# A minibinder on the helical surface of PRR5

The binder covers a mostly helical surface of PRR5 from Coleoidea, where leucines, isoleucines and a phenylalanine lie among polar and charged side chains. It is 91 residues long and meets this surface mainly with its first helix. All structures and shifts in binding described here come from computation, not measurement.

Target: MIRKNRKSSGLTRIHDAVIHVFQRKALPYSYYTLQSNLRRLIRTDTGPIIYDFFKDQLLKKGMVILRESLKSLKGAALLDKLSETWDYFFKEILLTLQAILYPFQDCPPEDVTISLRQLILADFRDTVLLKINLDVEEALEMAPVVPEPIKQMVLVLQGINDGISLEHQLKLERIVVRAVYPYLGVRGLYESGDTEPTIEASTAANISAKETEASKILLNALVHGR

Starting binder: SGKWSAGFDLSTPQGRFNYIFALVLLFLQKARKIRFDKQRLKRARRRLRNPKGLSEERVSFLRRAVKRLKRQIVRLKQDQVDIQEDLRRVA

Co-folded model of the target and the binder:
């Protein structure tokens, strides 16, 4: 019984479509079919449970597919594959998911404040990048030049406003400072590609409080100009 | 130790995903059955408001159907509560 309904339901079609997107396969159903199925599910009282399934289970399963292509890679090979994976994710997967799952954006559950785009980006950060953070840090230490897709990736991901844990925020900060400088992070201000802050957080707060308006504008433009 | 967990390997991430997906599908199935039963209940109650032309046997059948549908909806809603508790426990 339970398995038979799994094959026929609109949620099963959405599940299959999402997995195909992460596998770089053609969509098995039209955008119209997928959106129509999702709208019907959301318009009933089943919307919150389906959104939670997408957020907590389905999206993570898709991100694991991306991470599997990065396993066992080190150094330059890792950075090259991560660059290609990010480009494909950002230019194809993200846009396709936003299109087929648009009803979640149009009619979000009552307590949801994060956009669909931000939700998908945050899961890439947490399930793909931050699961391999040590390997990425090591590869960036050894890289003579940081690939441009890696710079774009860290700037996009660090701009997410989703209530990230301090642990994850610090893991991301260690990657960011190896790719982009100057950067104002949780531990303070980093300059010239250093992996330790040159101005500690308490000192940076004191400098910010004492800054002239011109210096404050310049610092914000250089550090927070996302 | 959910009501529905027989046949799923909850010790692996894949088995847990499969169980969670199955629970969500079952929730949707229960929701569909509730909607269908509510429609049947509404029609039965409407017919009982205007019983002209109905045999006493037919009226009695409709009254029994109303009782049965009400009990079934309560059971289905309780099943949905139990599914949500399992989802919280497993997820």
């Amino acid at each position: 019984m339970i398995r038979k309904n799994r094959k026929s339901s609109g949620l099963t079609r959405i599940h299959d479509a999402v997995i195909h997107v992460f596998q770089r396969k053609a969509l098995p159903y039209s955008y119209y079919t997928l959106q129509s199925n999702l709208r019907r599910l959301i318009r009933t009282d089943t919307g919150p449970i389906i959104y939670d399934f997408f957020k907590d289970q389905l999206l993570k399963k898709g991100m694991v597919i991306l991470r599997e292509s990065l396993k066992s890679l080190k150094g330059a090979a890792l950075l090259d594959k991560l660059s290609e994976t990010w480009d494909y994710f950002f230019k194809e997967i993200l846009l396709t998911l936003q299109a087929i799952l648009y009803p979640f954006q149009d009619c979000p559950p009552e307590d949801v404040t994060i956009s669909l785009r931000q939700l998908i980006l945050a899961d890439f950060r947490d399930t793909v990048l931050l699961k391999i953070n040590l390997d990425v840090e090591e590869a960036l230490e050894m890289a003579p030049v940081v690939p441009e897709p890696i710079k774009q990736m860290v700037l996009v991901l660090q701009g997410i406003n989703d209530g990230i844990s301090l642990e994850h925020q610090l893991k991301l900060e260690r990657i960011v400072v190896r790719a982009v400088y100057p950067y104002l992070g949780v531990r303070g201000l980093y300059e010239s590609g250093d992996t330790e802050p040159t101005i500690e957080a308490s000192t940076a707060a004191n400098i910010s409080a004492k800054e002239t308006e011109a210096s404050k504008i310049l610092l914000n433009a250089l550090v927070h100009g996302r | 130790s959910g009501k529905w967990s027989a046949g799923f390997d909850l010790s692996t991430p894949q088995g847990r995903f499969n169980y969670i997906f199955a629970l969500v599908l079952l929730f949707l199935q229960k929701a569909r059955k509730i909607r269908f039963d509510k429609q049947r209940l509404k029609r039965a109650r409407r017919r009982l408001r205007n019983p002209k032309g109905l045999s006493e046997e037919r009226v009695s059948f409709l009254r029994r159907a109303v009782k049965r549908l009400k009990r079934q909806i309560v059971r289905l809603k309780q099943d949905q509560v139990d599914i949500q508790e399992d989802l919280r426990r497993v997820a």

Each mutant is made from, and compared with, the reference, meaning the best design so far. Every change is in the binder's first helix.

## Along the first helix

How do Q14E and F17Y affect affinity?

Predicted affinity increases, and this mutant becomes the reference. Y17 keeps the ring's contacts with target F53, Q57 and K61 and now hydrogen-bonds to H15. Position 14 has no steady contact before or after, so the added hydroxyl is the likelier cause, though it is not tested alone.

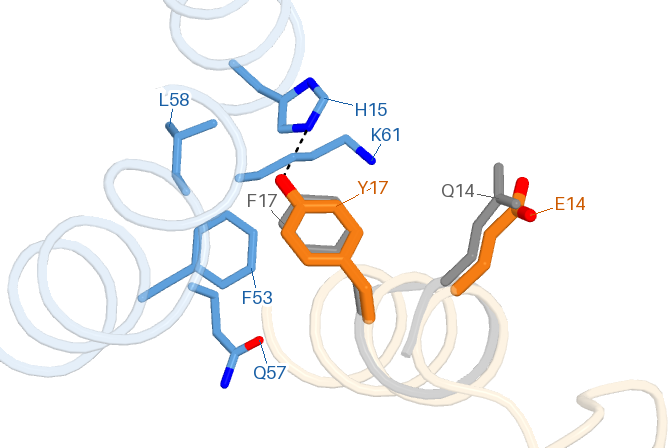
F17Y and Q14E, with old side chains gray, new ones orange, and target H15, F53, Q57 and K61 blue. Each close-up shows one of several predicted models, with close polar atoms joined by dashes; only those that persist from model to model count as bonds in the text.

Suppose L25E and F27E are introduced. What happens to binding?

It is predicted to weaken greatly. E25 still touches target L11 and adds hydrogen bonds to S9 and T12, while E27 keeps target I49 but loses T46. Placing charges against hydrophobic residues may cost more than those bonds return.

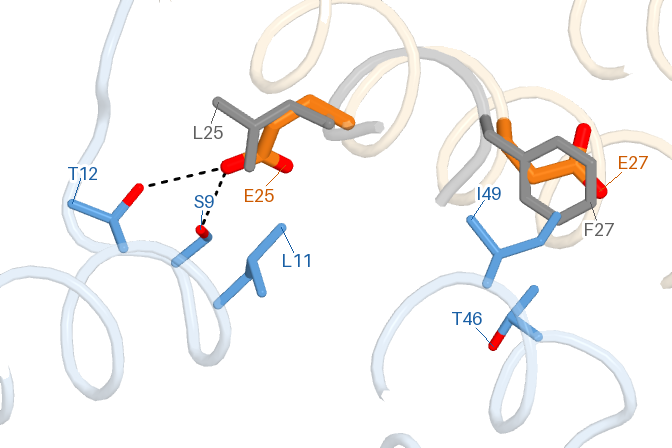
L25E and F27E with target S9, L11, T12, T46 and I49.

Do Y17I and F21I leave the target bound more firmly?

No, far less firmly in the prediction. The reference's two rings both meet target H15 and F53, and isoleucine may be too small to replace them. The mutant cannot be placed reliably, so its contacts are unknown.

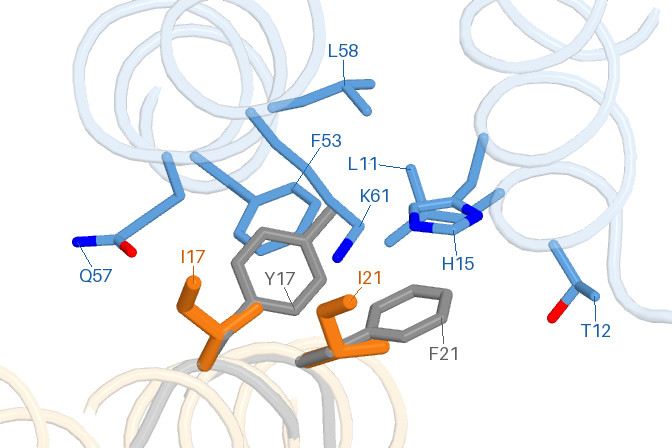
Y17I and F21I laid onto the reference pose, with target L11, H15 and F53.

Should I expect L28F and R35T to leave binding intact?

Expect it to become much worse. F28 keeps target T46 and reaches L41 but gives up L11 and I50, suggesting that a ring fits poorly here. T35 loses arginine's contact with target T44.

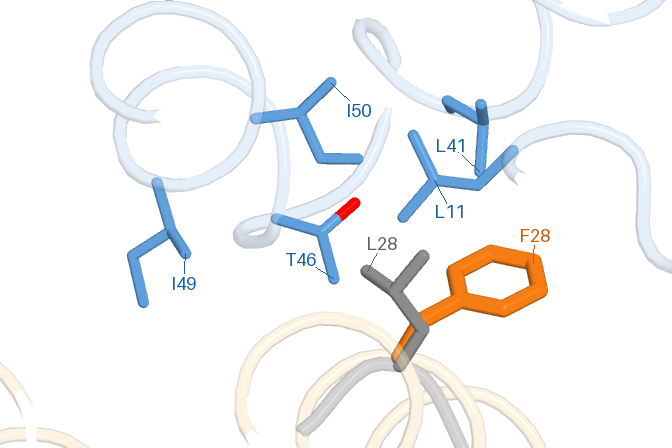
L28F with target L11, L41, T46 and I50.

Is binding impaired by F21L and L28Y?

Yes, predicted binding suffers badly. Both positions lose target L11, and Y28 trades target I50 for L41, as phenylalanine does. One side chain may be too small and the other too bulky.

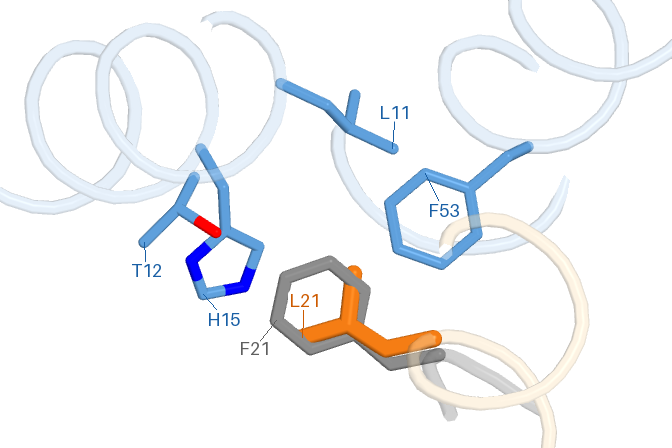
F21L with target L11, T12, H15 and F53.

Is the Y17M, F21I mutant worth synthesizing for tighter binding?

No, it is predicted to bind far worse. It lacks both rings that meet target H15 and F53, and flexible methionine offers no evident rescue. Its placement is too uncertain to reveal new contacts.

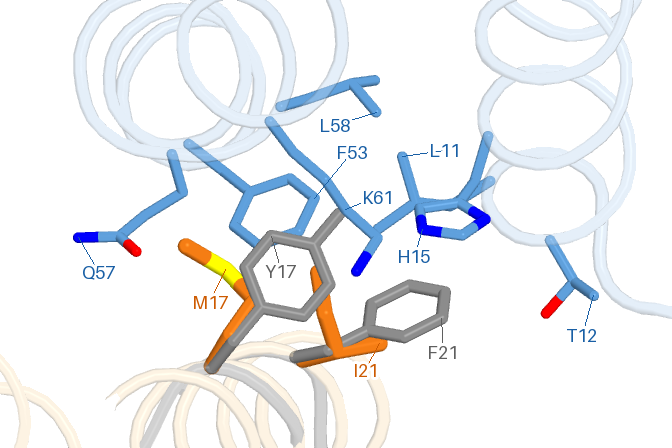
Y17M and F21I laid onto the reference pose, with target H15, F53 and Q57.

## Around target T44, L11 and I50

What do R32Y and R35K do to affinity?

Computed affinity decreases. Position 32 has no steady partner either way, while K35 loses target T44, perhaps because lysine lacks arginine's reach and broad tip.

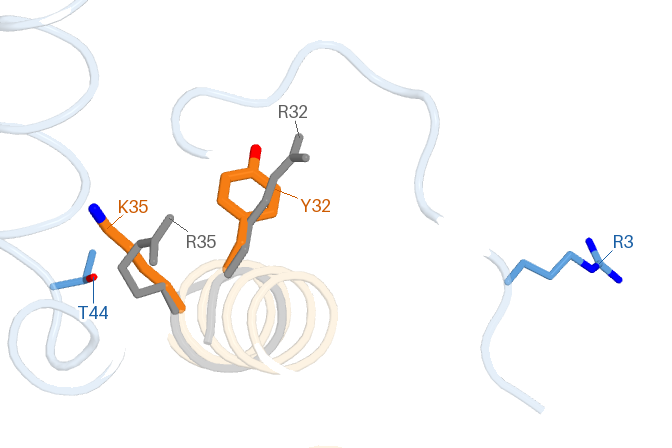
R32Y and R35K with target R3 and T44.

What happens if F21Y and L25F are introduced?

Modelled binding weakens sharply. Y21 still meets target L11, H15 and F53, and F25 still meets L11, but the binder shifts position. The larger side chains may crowd the interface despite keeping their partners.

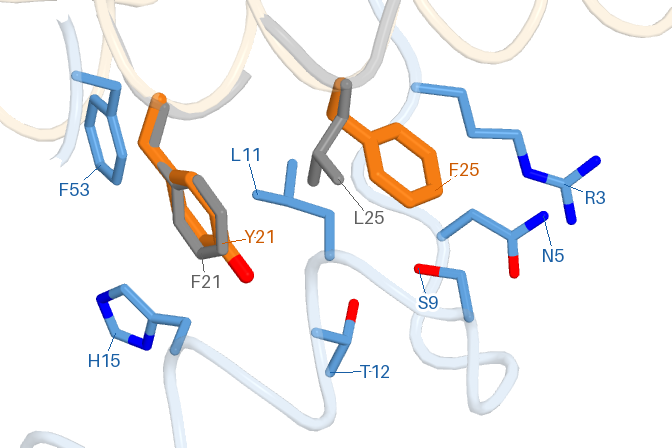
F21Y and L25F with target L11, T12, H15 and F53.

Is the target held more firmly with I20S and L28Y?

No, the predicted hold is far weaker. Small, polar S20 keeps target F53 but loses Q57, and Y28 again exchanges target L11 and I50 for L41. A new salt bridge from binder E14 to target K61 apparently cannot offset the lost packing.

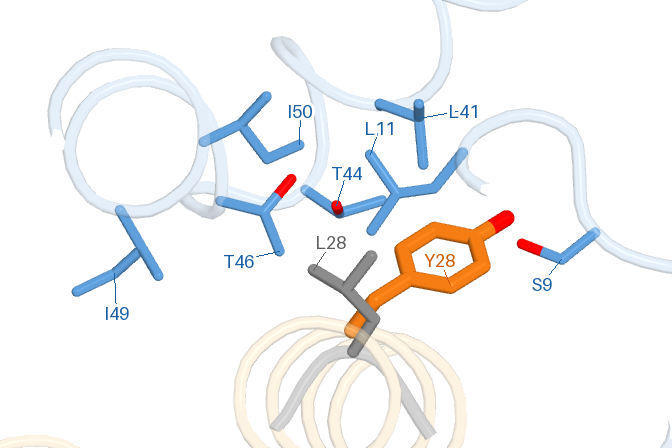
L28Y with target L11, L41, T46 and I50.

Should L28M and R35I preserve binding or alter it?

They are expected to alter it for the worse. M28 retains target L11, T46 and I50 and adds L41, and I35 retains target T44. The contacts do not explain this decline.

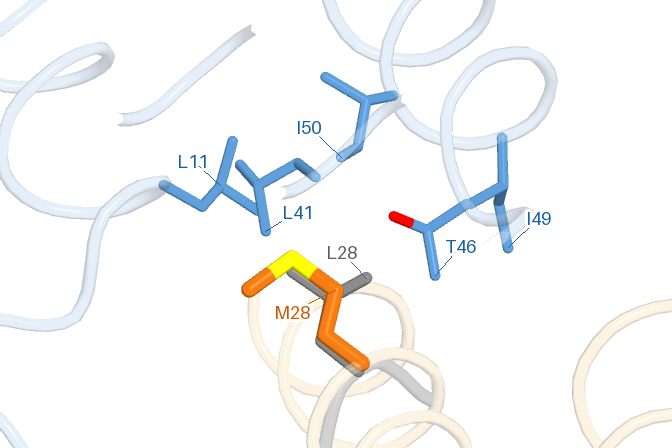
L28M with target L11, L41, T46 and I50.

Do L28V and Q29E impair binding?

Not at all; predicted binding improves, and both changes join Q14E and F17Y in the new reference. V28 keeps target T46 and I50 and swaps L11 for L41. E29 grazes target N5, where glutamine has no steady contact. Compact valine may fit better, but either change could contribute.

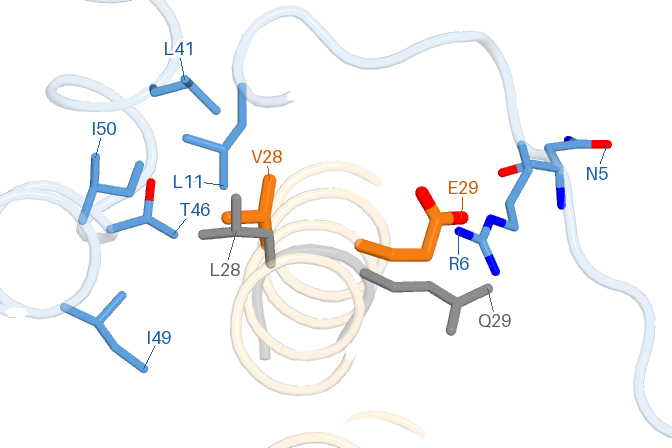
L28V and Q29E with target N5, L11, L41, T46 and I50.

For tighter binding, is V28Q with K33R worth making?

No, predicted binding is much worse. Q28 keeps target L41 and T46 but loses I50, and position 33 remains without steady contact. A polar amide probably suits this largely hydrophobic patch poorly.

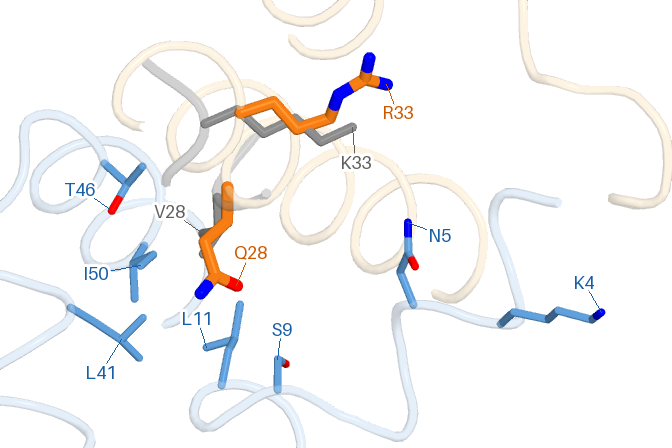
V28Q and K33R with target L11, L41, T46 and I50.

## The surfaces at target I49 and H15

How does affinity respond to L25I and F27M?

It decreases in the prediction. Leucine at 25 rests against target L11, whereas I25 only brushes L11 and T12. M27 keeps target I49 but loses T46, so both changes may loosen the packing.

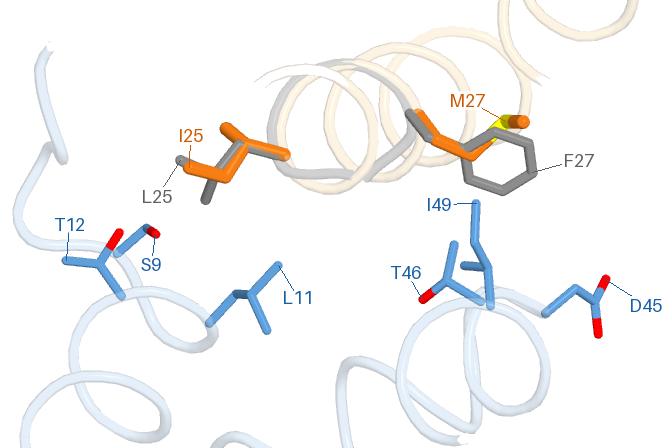
L25I and F27M with target L11, T12, T46 and I49.

Suppose the binder carries F21H and E29K. What follows?

Binding is expected to weaken greatly, and no dependable arrangement of the complex emerges. Histidine may be too polar to replace F21 against target L11, H15 and F53, though the charge reversal near target N5 could also matter.

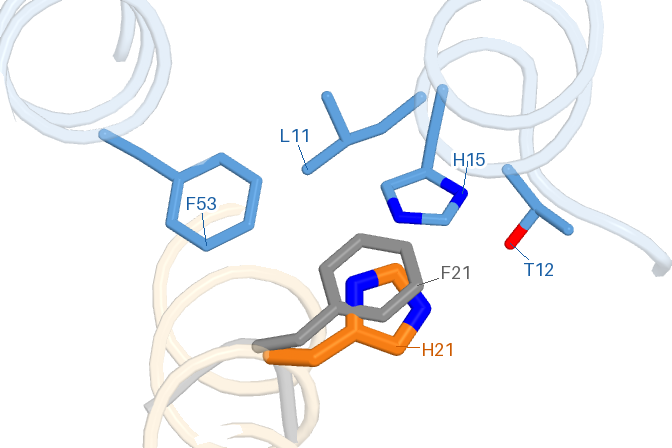
F21H laid onto the reference pose, with target L11, H15 and F53.

Do F27W and V28Q give a firmer grip than the reference?

No, the modelled grip is far looser. W27 preserves the contacts with target T46 and I49, while Q28 loses target L41 and I50, keeping only T46. Glutamine is again the likelier cause.

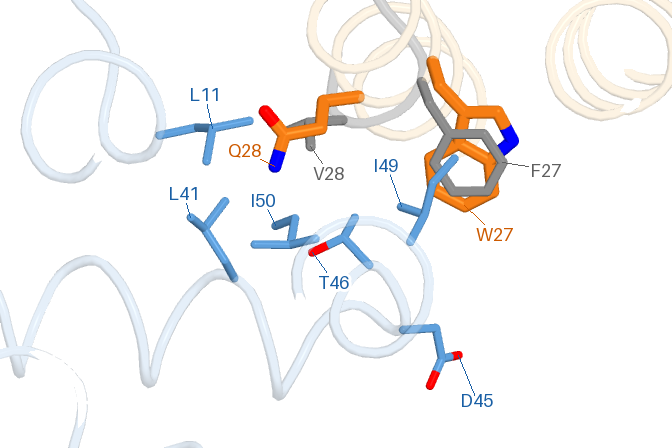
F27W and V28Q with target L41, T46, I49 and I50.

Should I expect I20L and F27Y to shift binding or leave it intact?

Expect about the same binding, so the reference stays. L20 still meets target F53 and Q57, and Y27 still meets target T46 and I49. These similar side chains seem to do the same jobs.

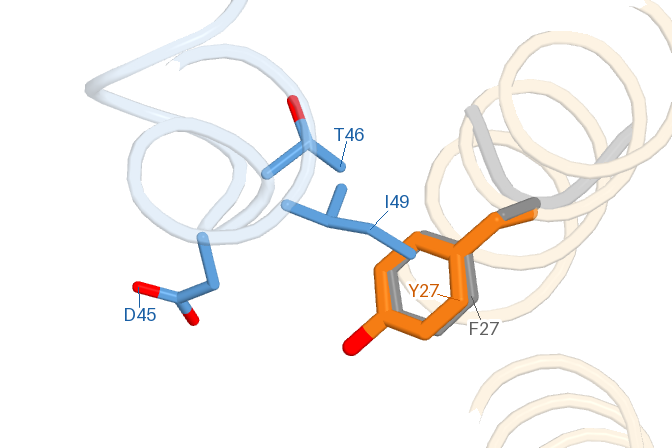
F27Y with target D45, T46 and I49.

Is binding impaired by Y17F and F21Y?

Yes, predicted binding is weaker. F17 keeps its neighbours and adds target L58, but cannot hydrogen-bond to H15. Y21 retains target L11, H15 and F53. The lost bond, a poorly accommodated hydroxyl at 21, or both may be responsible.

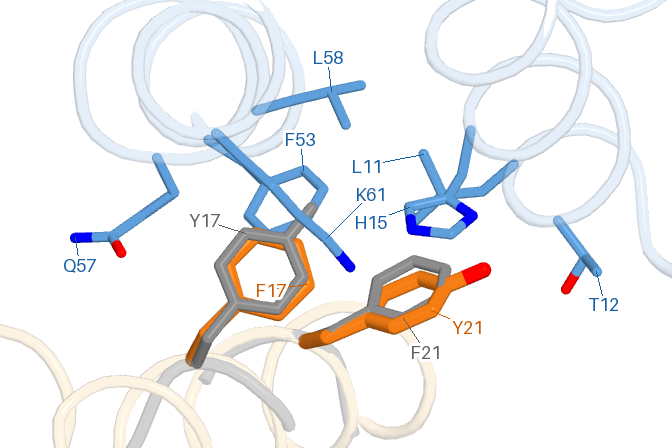
Y17F and F21Y with target L11, H15, F53 and L58.

Is E14N with F27L worth synthesizing if I want tighter binding?

No, it is expected to bind worse. Position 14 only skims target K61 either way. L27 keeps target I49 but loses T46, and binder L87 loses I49, suggesting that the ring supports packing here.

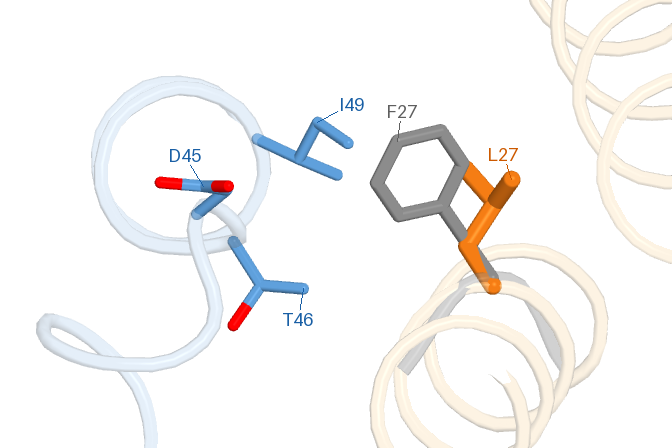
F27L with target D45, T46 and I49.

## The whole interface

The best design carries Q14E, F17Y, L28V and Q29E. It is predicted to bind far better than the start, with a confidently modelled interface.

Final binder: SGKWSAGFDLSTPEGRYNYIFALVLLFVEKARKIRFDKQRLKRARRRLRNPKGLSEERVSFLRRAVKRLKRQIVRLKQDQVDIQEDLRRVA

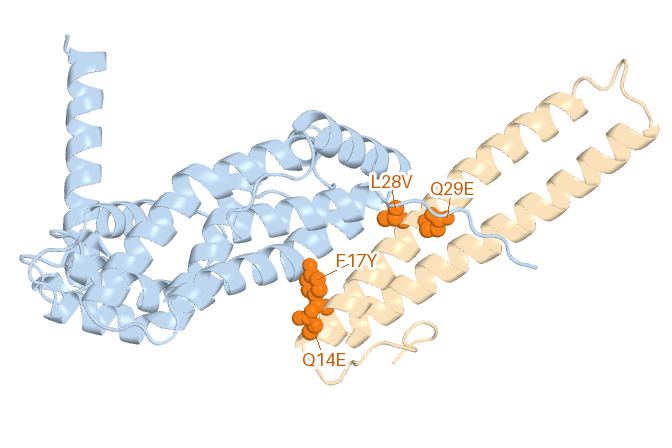
The final complex, with the target pale blue, the binder pale orange and side chains that differ from the start as orange spheres.

What does this target want from a binder?

The predictions favor a hydrophobic stripe along one helix, though paired changes make each position's preference an inference. At binder position 17 they favor tyrosine, which lies against target F53, Q57 and K61 while hydrogen-bonding to H15. At 21 they favor phenylalanine, against target L11, H15 and F53. Binder I20, V24 and L25 supply aliphatic packing over target F53 and L11, and leucine seems acceptable at 20.

Further along, they favor phenylalanine or tyrosine at 27, spanning target T46 and I49, and a compact hydrophobic residue such as valine at 28, reaching target I50. Binder R35 meets target T44, and L87 from the second helix meets target I49.

The predictions argue against replacing the rings at 17 and 21 with aliphatic side chains, enlarging 21 and 25 together, placing glutamates at 25 and 27, or putting an aromatic ring or glutamine at 28.